# Tuning a nanobody against an archaeal ArsR-type protein

The target is an ArsR-type helix-turn-helix protein, possibly a single domain of it, from a Thermoprotei archaeon.

Target sequence: MPEKILSVTEALRNPRRRLIVSYLIERLEVPFSKLARELNMSAGTLYNHLAILLRVGLINMYRKRGRVFVRINEELLINKRVNKCVSSV

The binder is a nanobody of 124 residues.

Starting sequence: QVQLQESGGGLVQAGDSLRLSCAASGRALRIYWGGWFRQAPGKEREFVAGIVWSGGSTHYADFVKGRFTISRDNVKNTVYLQMNSLKPEDTAVYYCAALATYGDGEIQPIKQYWGQGTQVTVSS

Backbone model:
């Protein structure tokens, strides 16, 4: 049964998620802790937003050398009509 | 792969309590965040509660208003939702979610995993 999948447009309706994506476009990849600190978000709040961005394919997350990293999915931004939504940040 | 198994749902009366459990399994499993979502018929899935695995900080949806408590057990790789003072409007399928890795690579993708859901029904 197909689930209701959150669209990229819906994911970017939230201004904090737009801020996260805008920051990541400039940096491409950052440690989770730096992202939380730079954007003044608690770890819980940040994980909630990142889970949504991960679900819609705008970011990837991974563990390397004991640390959690967040990376923009550049291919999705190029290949989909999401440039309008992101560019308004 | 990572599998999530919910349990603890059921039919209860308004004012009752329920405790939901979500056991995560996988080889060399590492959990970063665990949470609960719910979906009532005809409605969108909505966030209920989440917990950061390291340090255990929690976050709740506004409608919880202190009635629910999320917790986790690092040894059992299990996240819990204690639901007190249940109301008919809490009736929904409750889904466990986690951000996790498995395996031993130098670089391990973190993925979001979902359970199949457990029904909670609160009668008046």
């Amino acid at each position: 049964m197909p689930e209701k999948i959150l669209s990229v447009t819906e994911a970017l309706r939230n201004p904090r998620r737009r801020l996260i994506v805008s920051y990541l476009i400039e940096r491409l990849e950052v440690p989770f802790s730096k992202l939380a600190r730079e954007l003044n978000m608690s770890a819980g709040t940040l994980y909630n937003h990142l889970a949504i961005l991960l679900r819609v394919g705008l970011i990837n997350m991974y563990r390397k050398r004991g640390r959690v990293f967040v990376r923009i999915n550049e291919e999705l931004l190029i290949n989909k009509r999401v440039n309008k939504c992101v560019s308004s940040v | 792969q990572v599998q999530l198994q919910e349990s603890g749902g059921g039919l209860v009366q308004a004012g009752d309590s329920l405790r939901l459990s979500c056991a995560a399994s996988g080889r060399a499993l590492r959990i970063y965040w665990g949470g609960w979502f719910r979906q009532a018929p005809g409605k969108e899935r909505e966030f209920v509660a989440g917990i950061v695995w390291s340090g255990g900080s929690t976050h709740y949806a506004d409608f919880v208003k202190g009635r629910f408590t999320i917790s986790r057990d690092n040894v059992k790789n299990t996240v819990y939702l204690q639901m007190n003072s249940l109301k008919p409007e809490d009736t929904a399928v409750y889904y466990c979610a986690a951000l996790a890795t498995y395996g031993d690579g130098e670089i391990q993708p973190i993925k979001q995993y979902w359970g199949q859901g457990t029904q909670v029904t609160v009668s008046s």

The site spans a helical stretch of the target from A43 to R55, strand residues N60 to K64 and V68, and loops including the N-terminus. Numbering is sequential along each chain, with no antibody scheme. All structures and binding outcomes here are computed estimates, untested by experiment.

## Trial 1

Q: Consider R to W at position 30 and I to R at position 110. Binder R30, in CDR1, lies against the like-charged target R63. Binder I110, in CDR3, packs against target M61, Y62 and V68 and shares a backbone hydrogen bond with M61. Does the pair raise, lower or preserve binding?

A: It sharply lowers predicted binding, leaving no reliable pose. Burying a charge among nonpolar neighbors may be costly, but either substitution could be responsible.

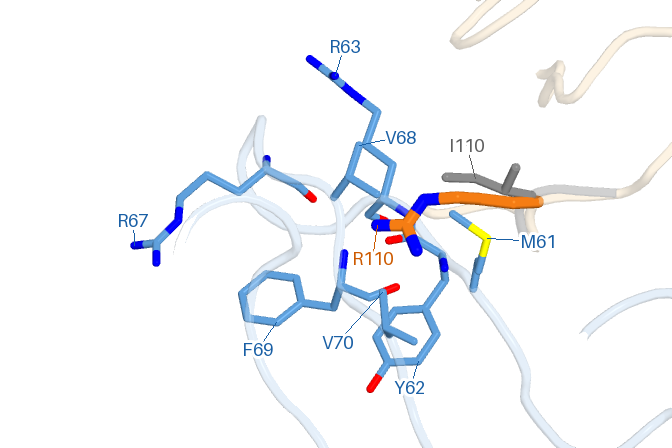
I to R at position 110, overlaid on the earlier pose near target M61, Y62 and V68, with the old side chain gray, the new one orange and target residues blue. Each close-up shows one of several predicted models, with close polar atoms joined by dashes; the text goes by what most predictions agree on, which may be fewer bonds.

## Trial 2

Q: With R to I at position 30, beside target R63, and I to G at position 110, against target M61, Y62 and V68, does the binder retain less affinity than the running best?

A: Yes, far less is predicted, and its placement is uncertain. Glycine's missing side chain may cost more than any relief of charge repulsion repays.

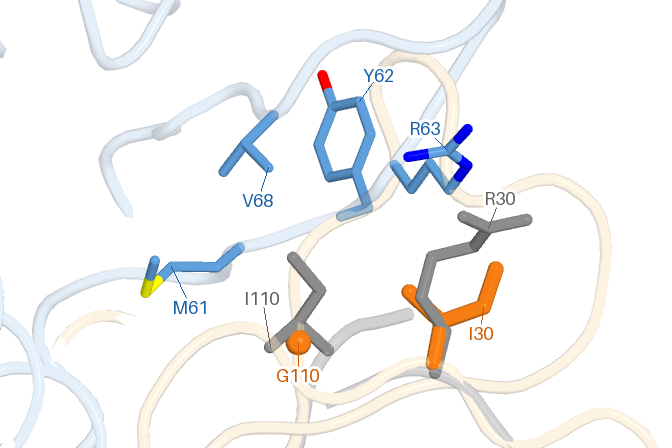
R to I at position 30 and I to G at position 110, overlaid on the earlier pose with target M61, Y62, R63 and V68.

## Trial 3

Q: In CDR3, L99 packs against target Y47 and M61, while P109 grazes target M61 and Y62. Following L to G at position 99 and P to K at position 109, how does the binder compare?

A: It is modeled as far worse, with no dependable pose. Lost leucine packing or a floppier loop could explain this.

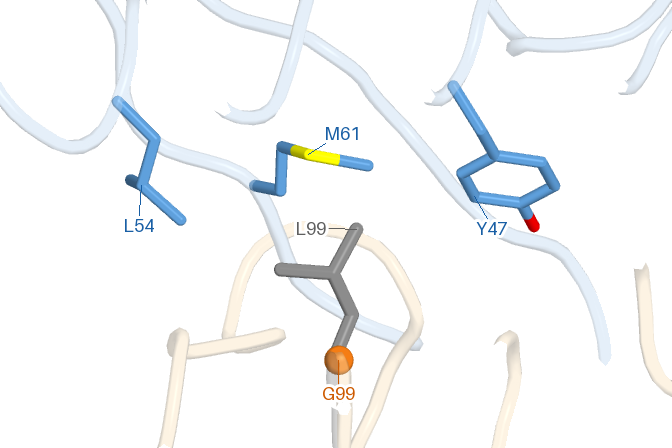
L to G at position 99, overlaid on the earlier pose with target Y47, L54 and M61.

## Trial 4

Q: Binder Y32, in CDR1, rests against target Y47, R63 and V68, and I110 against target M61, Y62 and V68. How does a variant with Y to W at position 32 and I to L at position 110 bind?

A: Far more weakly than the running best, by prediction, and without a settled pose. Both substitutions stay hydrophobic, so shape may be the problem.

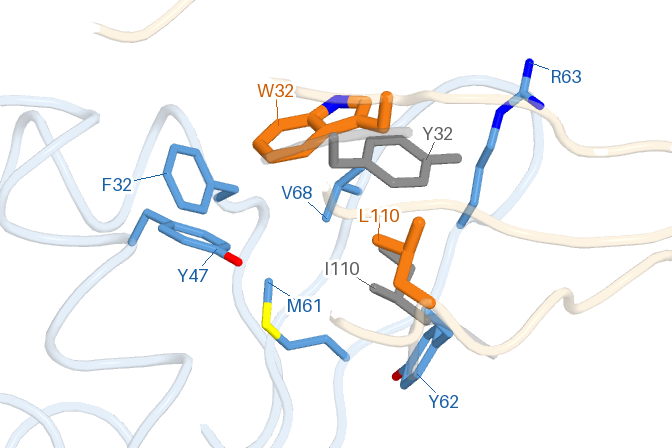
Y to W at position 32 and I to L at position 110, with target Y47, M61, Y62, R63 and V68.

## Trial 5

Q: Consider R to K at position 30, next to target R63, with I to L at position 110, against target M61, Y62 and V68. What happens to binding?

A: Predicted binding falls steeply, and no trustworthy pose emerges. L110 is shared with trial 4, which suggests that isoleucine's branching matters, though leucine is not tested alone.

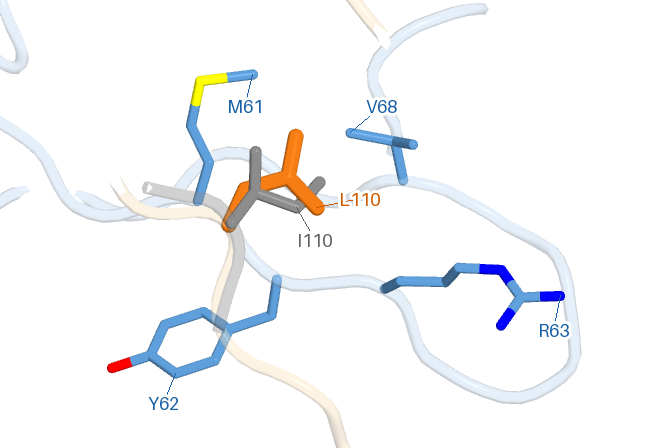
I to L at position 110, with target M61, Y62, R63 and V68.

## Trial 6

Q: Binder L99 and I110 both touch target M61, with L99 also reaching target Y47. Does L to A at position 99 plus I to G at position 110 leave less affinity?

A: Yes, much less is expected, and the complex cannot be modeled with confidence. Shrinking both probably hollows out the hydrophobic contact.

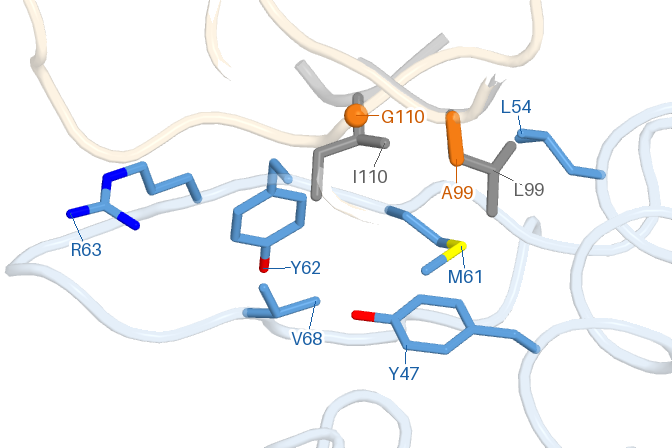
L to A at position 99 and I to G at position 110, overlaid on the earlier pose with target Y47, M61, Y62 and V68.

## Trial 7

Q: Following Y to D at position 32, which removes a ring lying against target Y47, R63 and V68, how does the binder compare?

A: Predicted binding is comparable, and the starting design remains the running best. D32 forms a salt bridge with target R63, and binder Q112 settles against target L54 and R55. These gains may offset the lost packing.

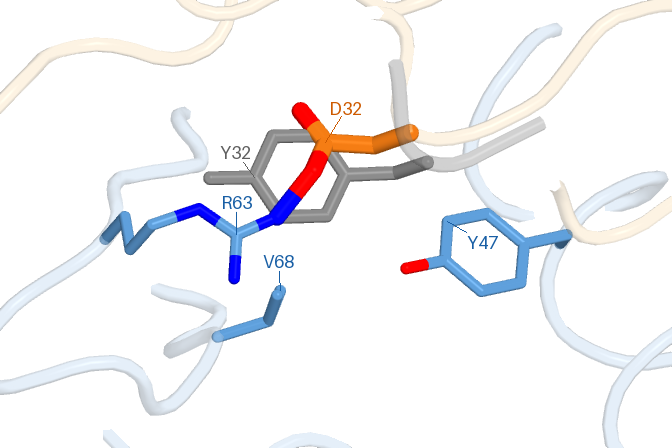
Y to D at position 32, with target Y47, R63 and V68.

## Trial 8

Q: Binder Y32 contacts target Y47, R63 and V68, while Q112, in CDR3, only brushes target A51, L54 and R55. How does a variant with Y to I at position 32 and Q to L at position 112 bind?

A: Far more tightly, by prediction, and it becomes the running best. I32 packs against target Y47, and L112 against target A51 and R55. Binder H59 gains a hydrogen bond to the backbone of target G44, and binder Q108 gains one to target R63. The binder may seat better, though neither substitution can take sole credit.

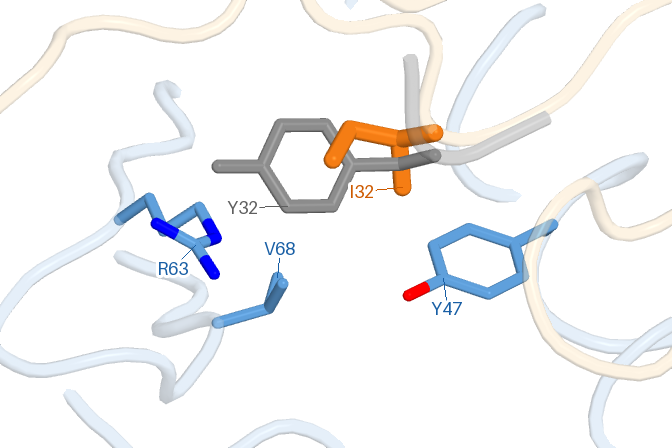
Y to I at position 32, with target Y47, R63 and V68.

## Trial 9

Q: Consider I to Y at position 32, which touches target Y47, and P to E at position 109, which skims target M61 and Y62. Does binding rise, fall or hold?

A: It falls in the model. Y32 regains its old contacts and E109 packs against target Y62, but binder Q108 loses its added hydrogen bond to target R63. Isoleucine may fit better than the ring, although the glutamate complicates the comparison.

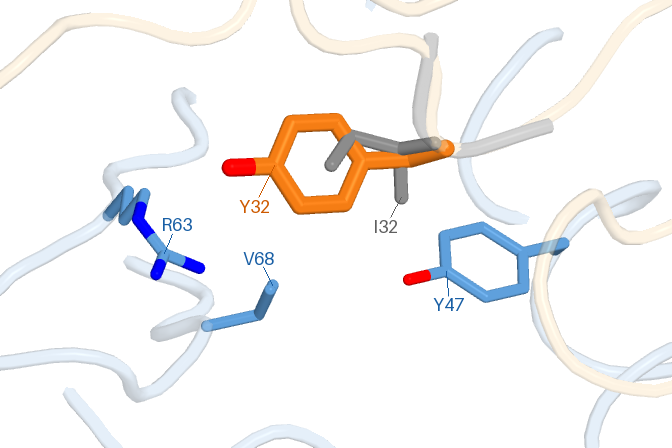
I to Y at position 32, with target Y47, R63 and V68.

## Trial 10

Q: Binder W33, in CDR1, lies against target Y47 and N48. Does W to Y at position 33 leave less affinity than the running best?

A: No, more is predicted, and this becomes the running best. Y33 keeps those contacts, reaches target G44 and hydrogen bonds to target N48. A smaller ring with a hydroxyl seems to suit this partly polar spot, even though binder H59 loses its hydrogen bond and binder W114 leaves target R55.

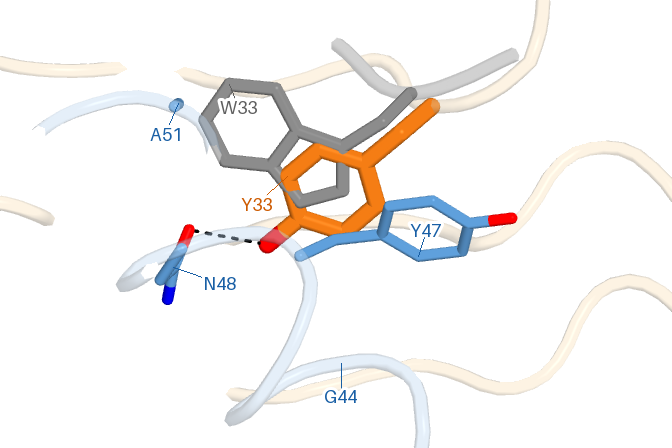
W to Y at position 33, with target G44, Y47, N48 and A51.

## Trial 11

Q: Binder L99 now packs against target Y47 and A51, while Q108 hydrogen bonds to target R63, including backbone to backbone. Following L to I at position 99 and Q to W at position 108, how does the binder compare?

A: It is predicted to bind far worse, with no convincing pose. Either the shifted branch or the bulky ring might disturb CDR3.

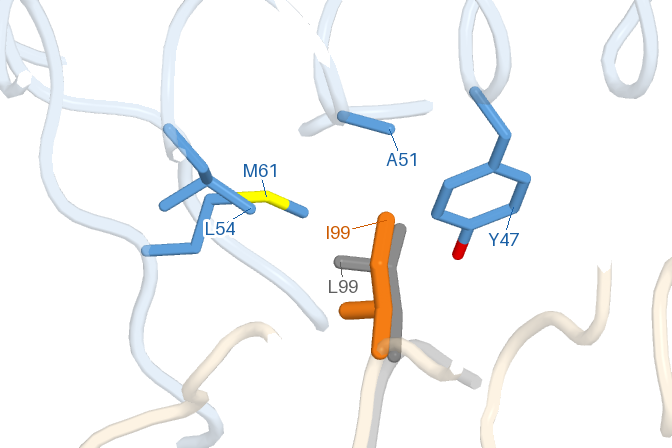
L to I at position 99, with target Y47, A51, L54 and M61.

## Trial 12

Q: Binder H59, in CDR2, rests on target G44. How does the variant with H to S at position 59 bind?

A: More weakly, according to the model. S59 hardly reaches target G44, and a salt bridge between binder framework residue E44 and target K4 disappears. Serine is probably too short to cover the surface that glycine leaves open.

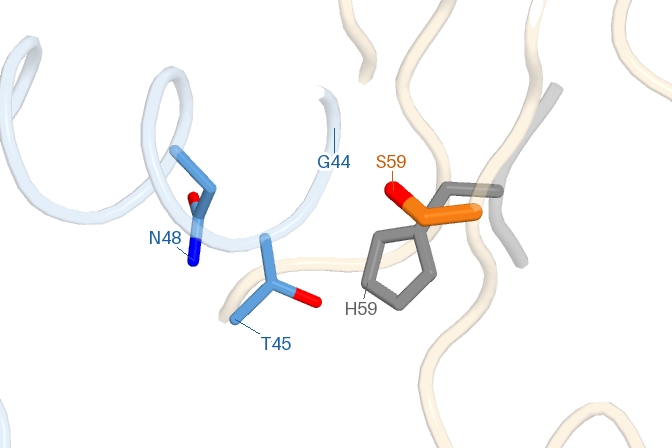
H to S at position 59, with target G44, T45 and N48.

## Trial 13

Q: Consider I to E at position 107, which packs against target Y62 and K64, and P to E at position 109, in slight contact with target M61 and Y62. Is binding raised, lowered or preserved?

A: Predicted binding is roughly preserved, and the running best stands. E107 keeps the same neighbors, E109 packs against target Y62, and binder Q108 loses its extra hydrogen bond. Neither glutamate forms a salt bridge, which may explain why the added charge brings no gain.

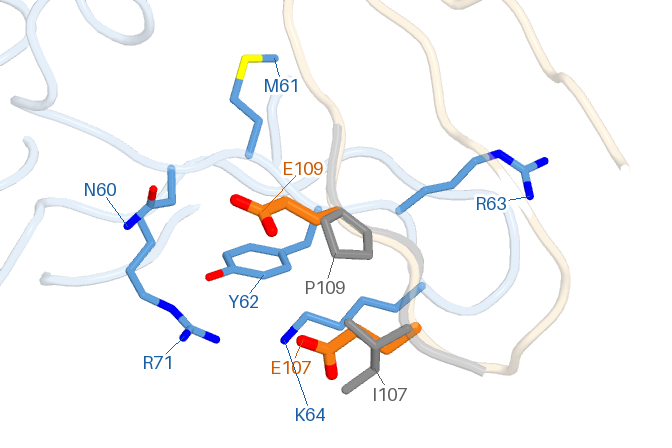
I to E at position 107 and P to E at position 109, with target M61, Y62, R63 and K64.

## Trial 14

Q: Binder I110 still sits against target M61, Y62 and V68. Does I to D at position 110 leave less affinity?

A: Yes, far less is predicted, with no credible pose. This lone substitution shows that the position matters in its own right. A short, charged side chain presumably cannot replace isoleucine's nonpolar packing.

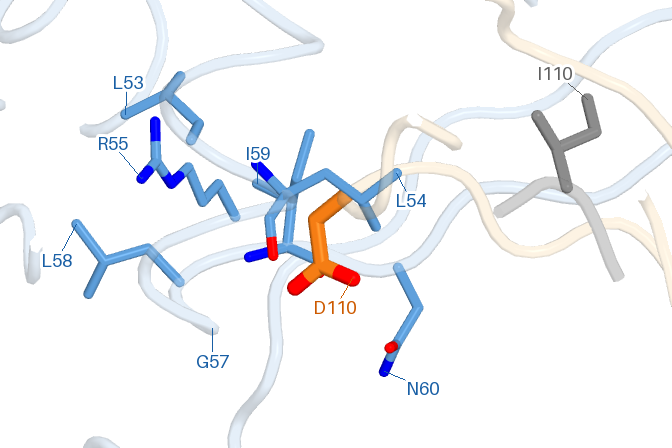
I to D at position 110, overlaid on the earlier pose with target L54, R55, I59 and N60.

## Trial 15

Q: Binder P109 lightly contacts target M61 and Y62, and L112 packs against target A51 and R55. Following P to E at position 109 and L to Q at position 112, how does the binder compare?

A: It is predicted to bind better and becomes the running best. E109 packs against target Y62, Q112 hydrogen bonds to target R55, and binder T101 meets target R63, while Q108 loses its extra hydrogen bond. Glutamine may suit the arginine, but the contributions cannot be separated. L112 appears dispensable, pointing toward I32 as the lasting gain from trial 8.

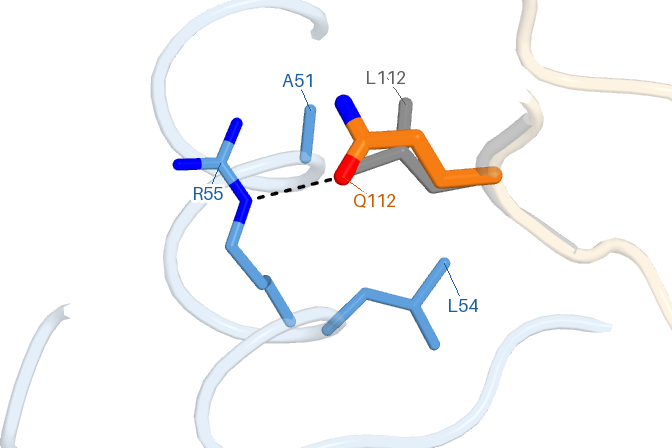
L to Q at position 112, with target A51, L54 and R55.

## Trial 16

Q: Binder L99 nestles among target Y47, A51 and M61. How does the variant with L to Y at position 99 bind?

A: Far more weakly, by prediction. Y99 keeps those neighbors and hydrogen bonds to the backbone of target Y47 and A51, and binder Q108 regains its extra bond. However, binder Y33 loses target N48, and binder V52 loses target A43. The larger ring may lever the binder off the helix.

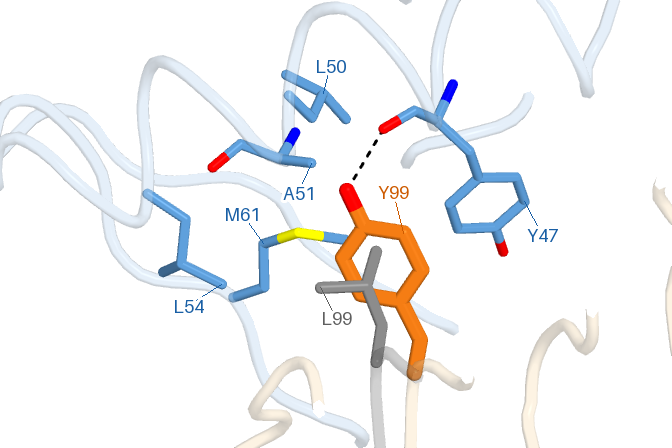
L to Y at position 99, with target Y47, A51, L54 and M61.

## What this target wants

The overall best comes from trial 15 and carries I32, Y33 and E109, with position 112 back to glutamine. It is predicted to bind far better than the start, with a confidently modeled interface.

Final sequence: QVQLQESGGGLVQAGDSLRLSCAASGRALRIIYGGWFRQAPGKEREFVAGIVWSGGSTHYADFVKGRFTISRDNVKNTVYLQMNSLKPEDTAVYYCAALATYGDGEIQEIKQYWGQGTQVTVSS

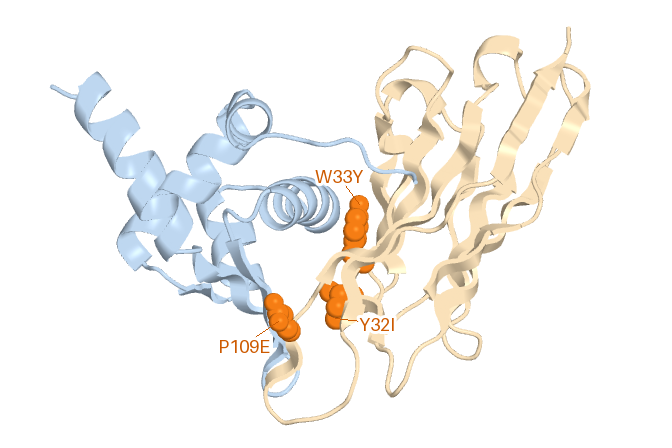
The final complex, with the target pale blue, the binder pale orange and side chains that differ from the start as orange spheres.

The predictions favor a closely fitted hydrophobic center: binder L99 against target Y47, A51 and M61, and binder I110 against target M61, Y62 and V68. Backbone hydrogen bonds from binder Q108 and I110 fasten CDR3 to the target strand.

Around that center, they favor a compact nonpolar residue at binder position 32, a hydrogen-bonding tyrosine at 33 facing target N48, and histidine over serine at 59. Glutamine at 112 with glutamate at 109 is favored as a pair, though glutamate also appears in variants that bring no gain.

Above all, the predictions argue against replacing L99 or I110. Every variant altering either fares far worse, and single substitutions implicate tyrosine at 99 and aspartate at 110 directly. New hydrogen bonds do not appear to compensate for a poor fit.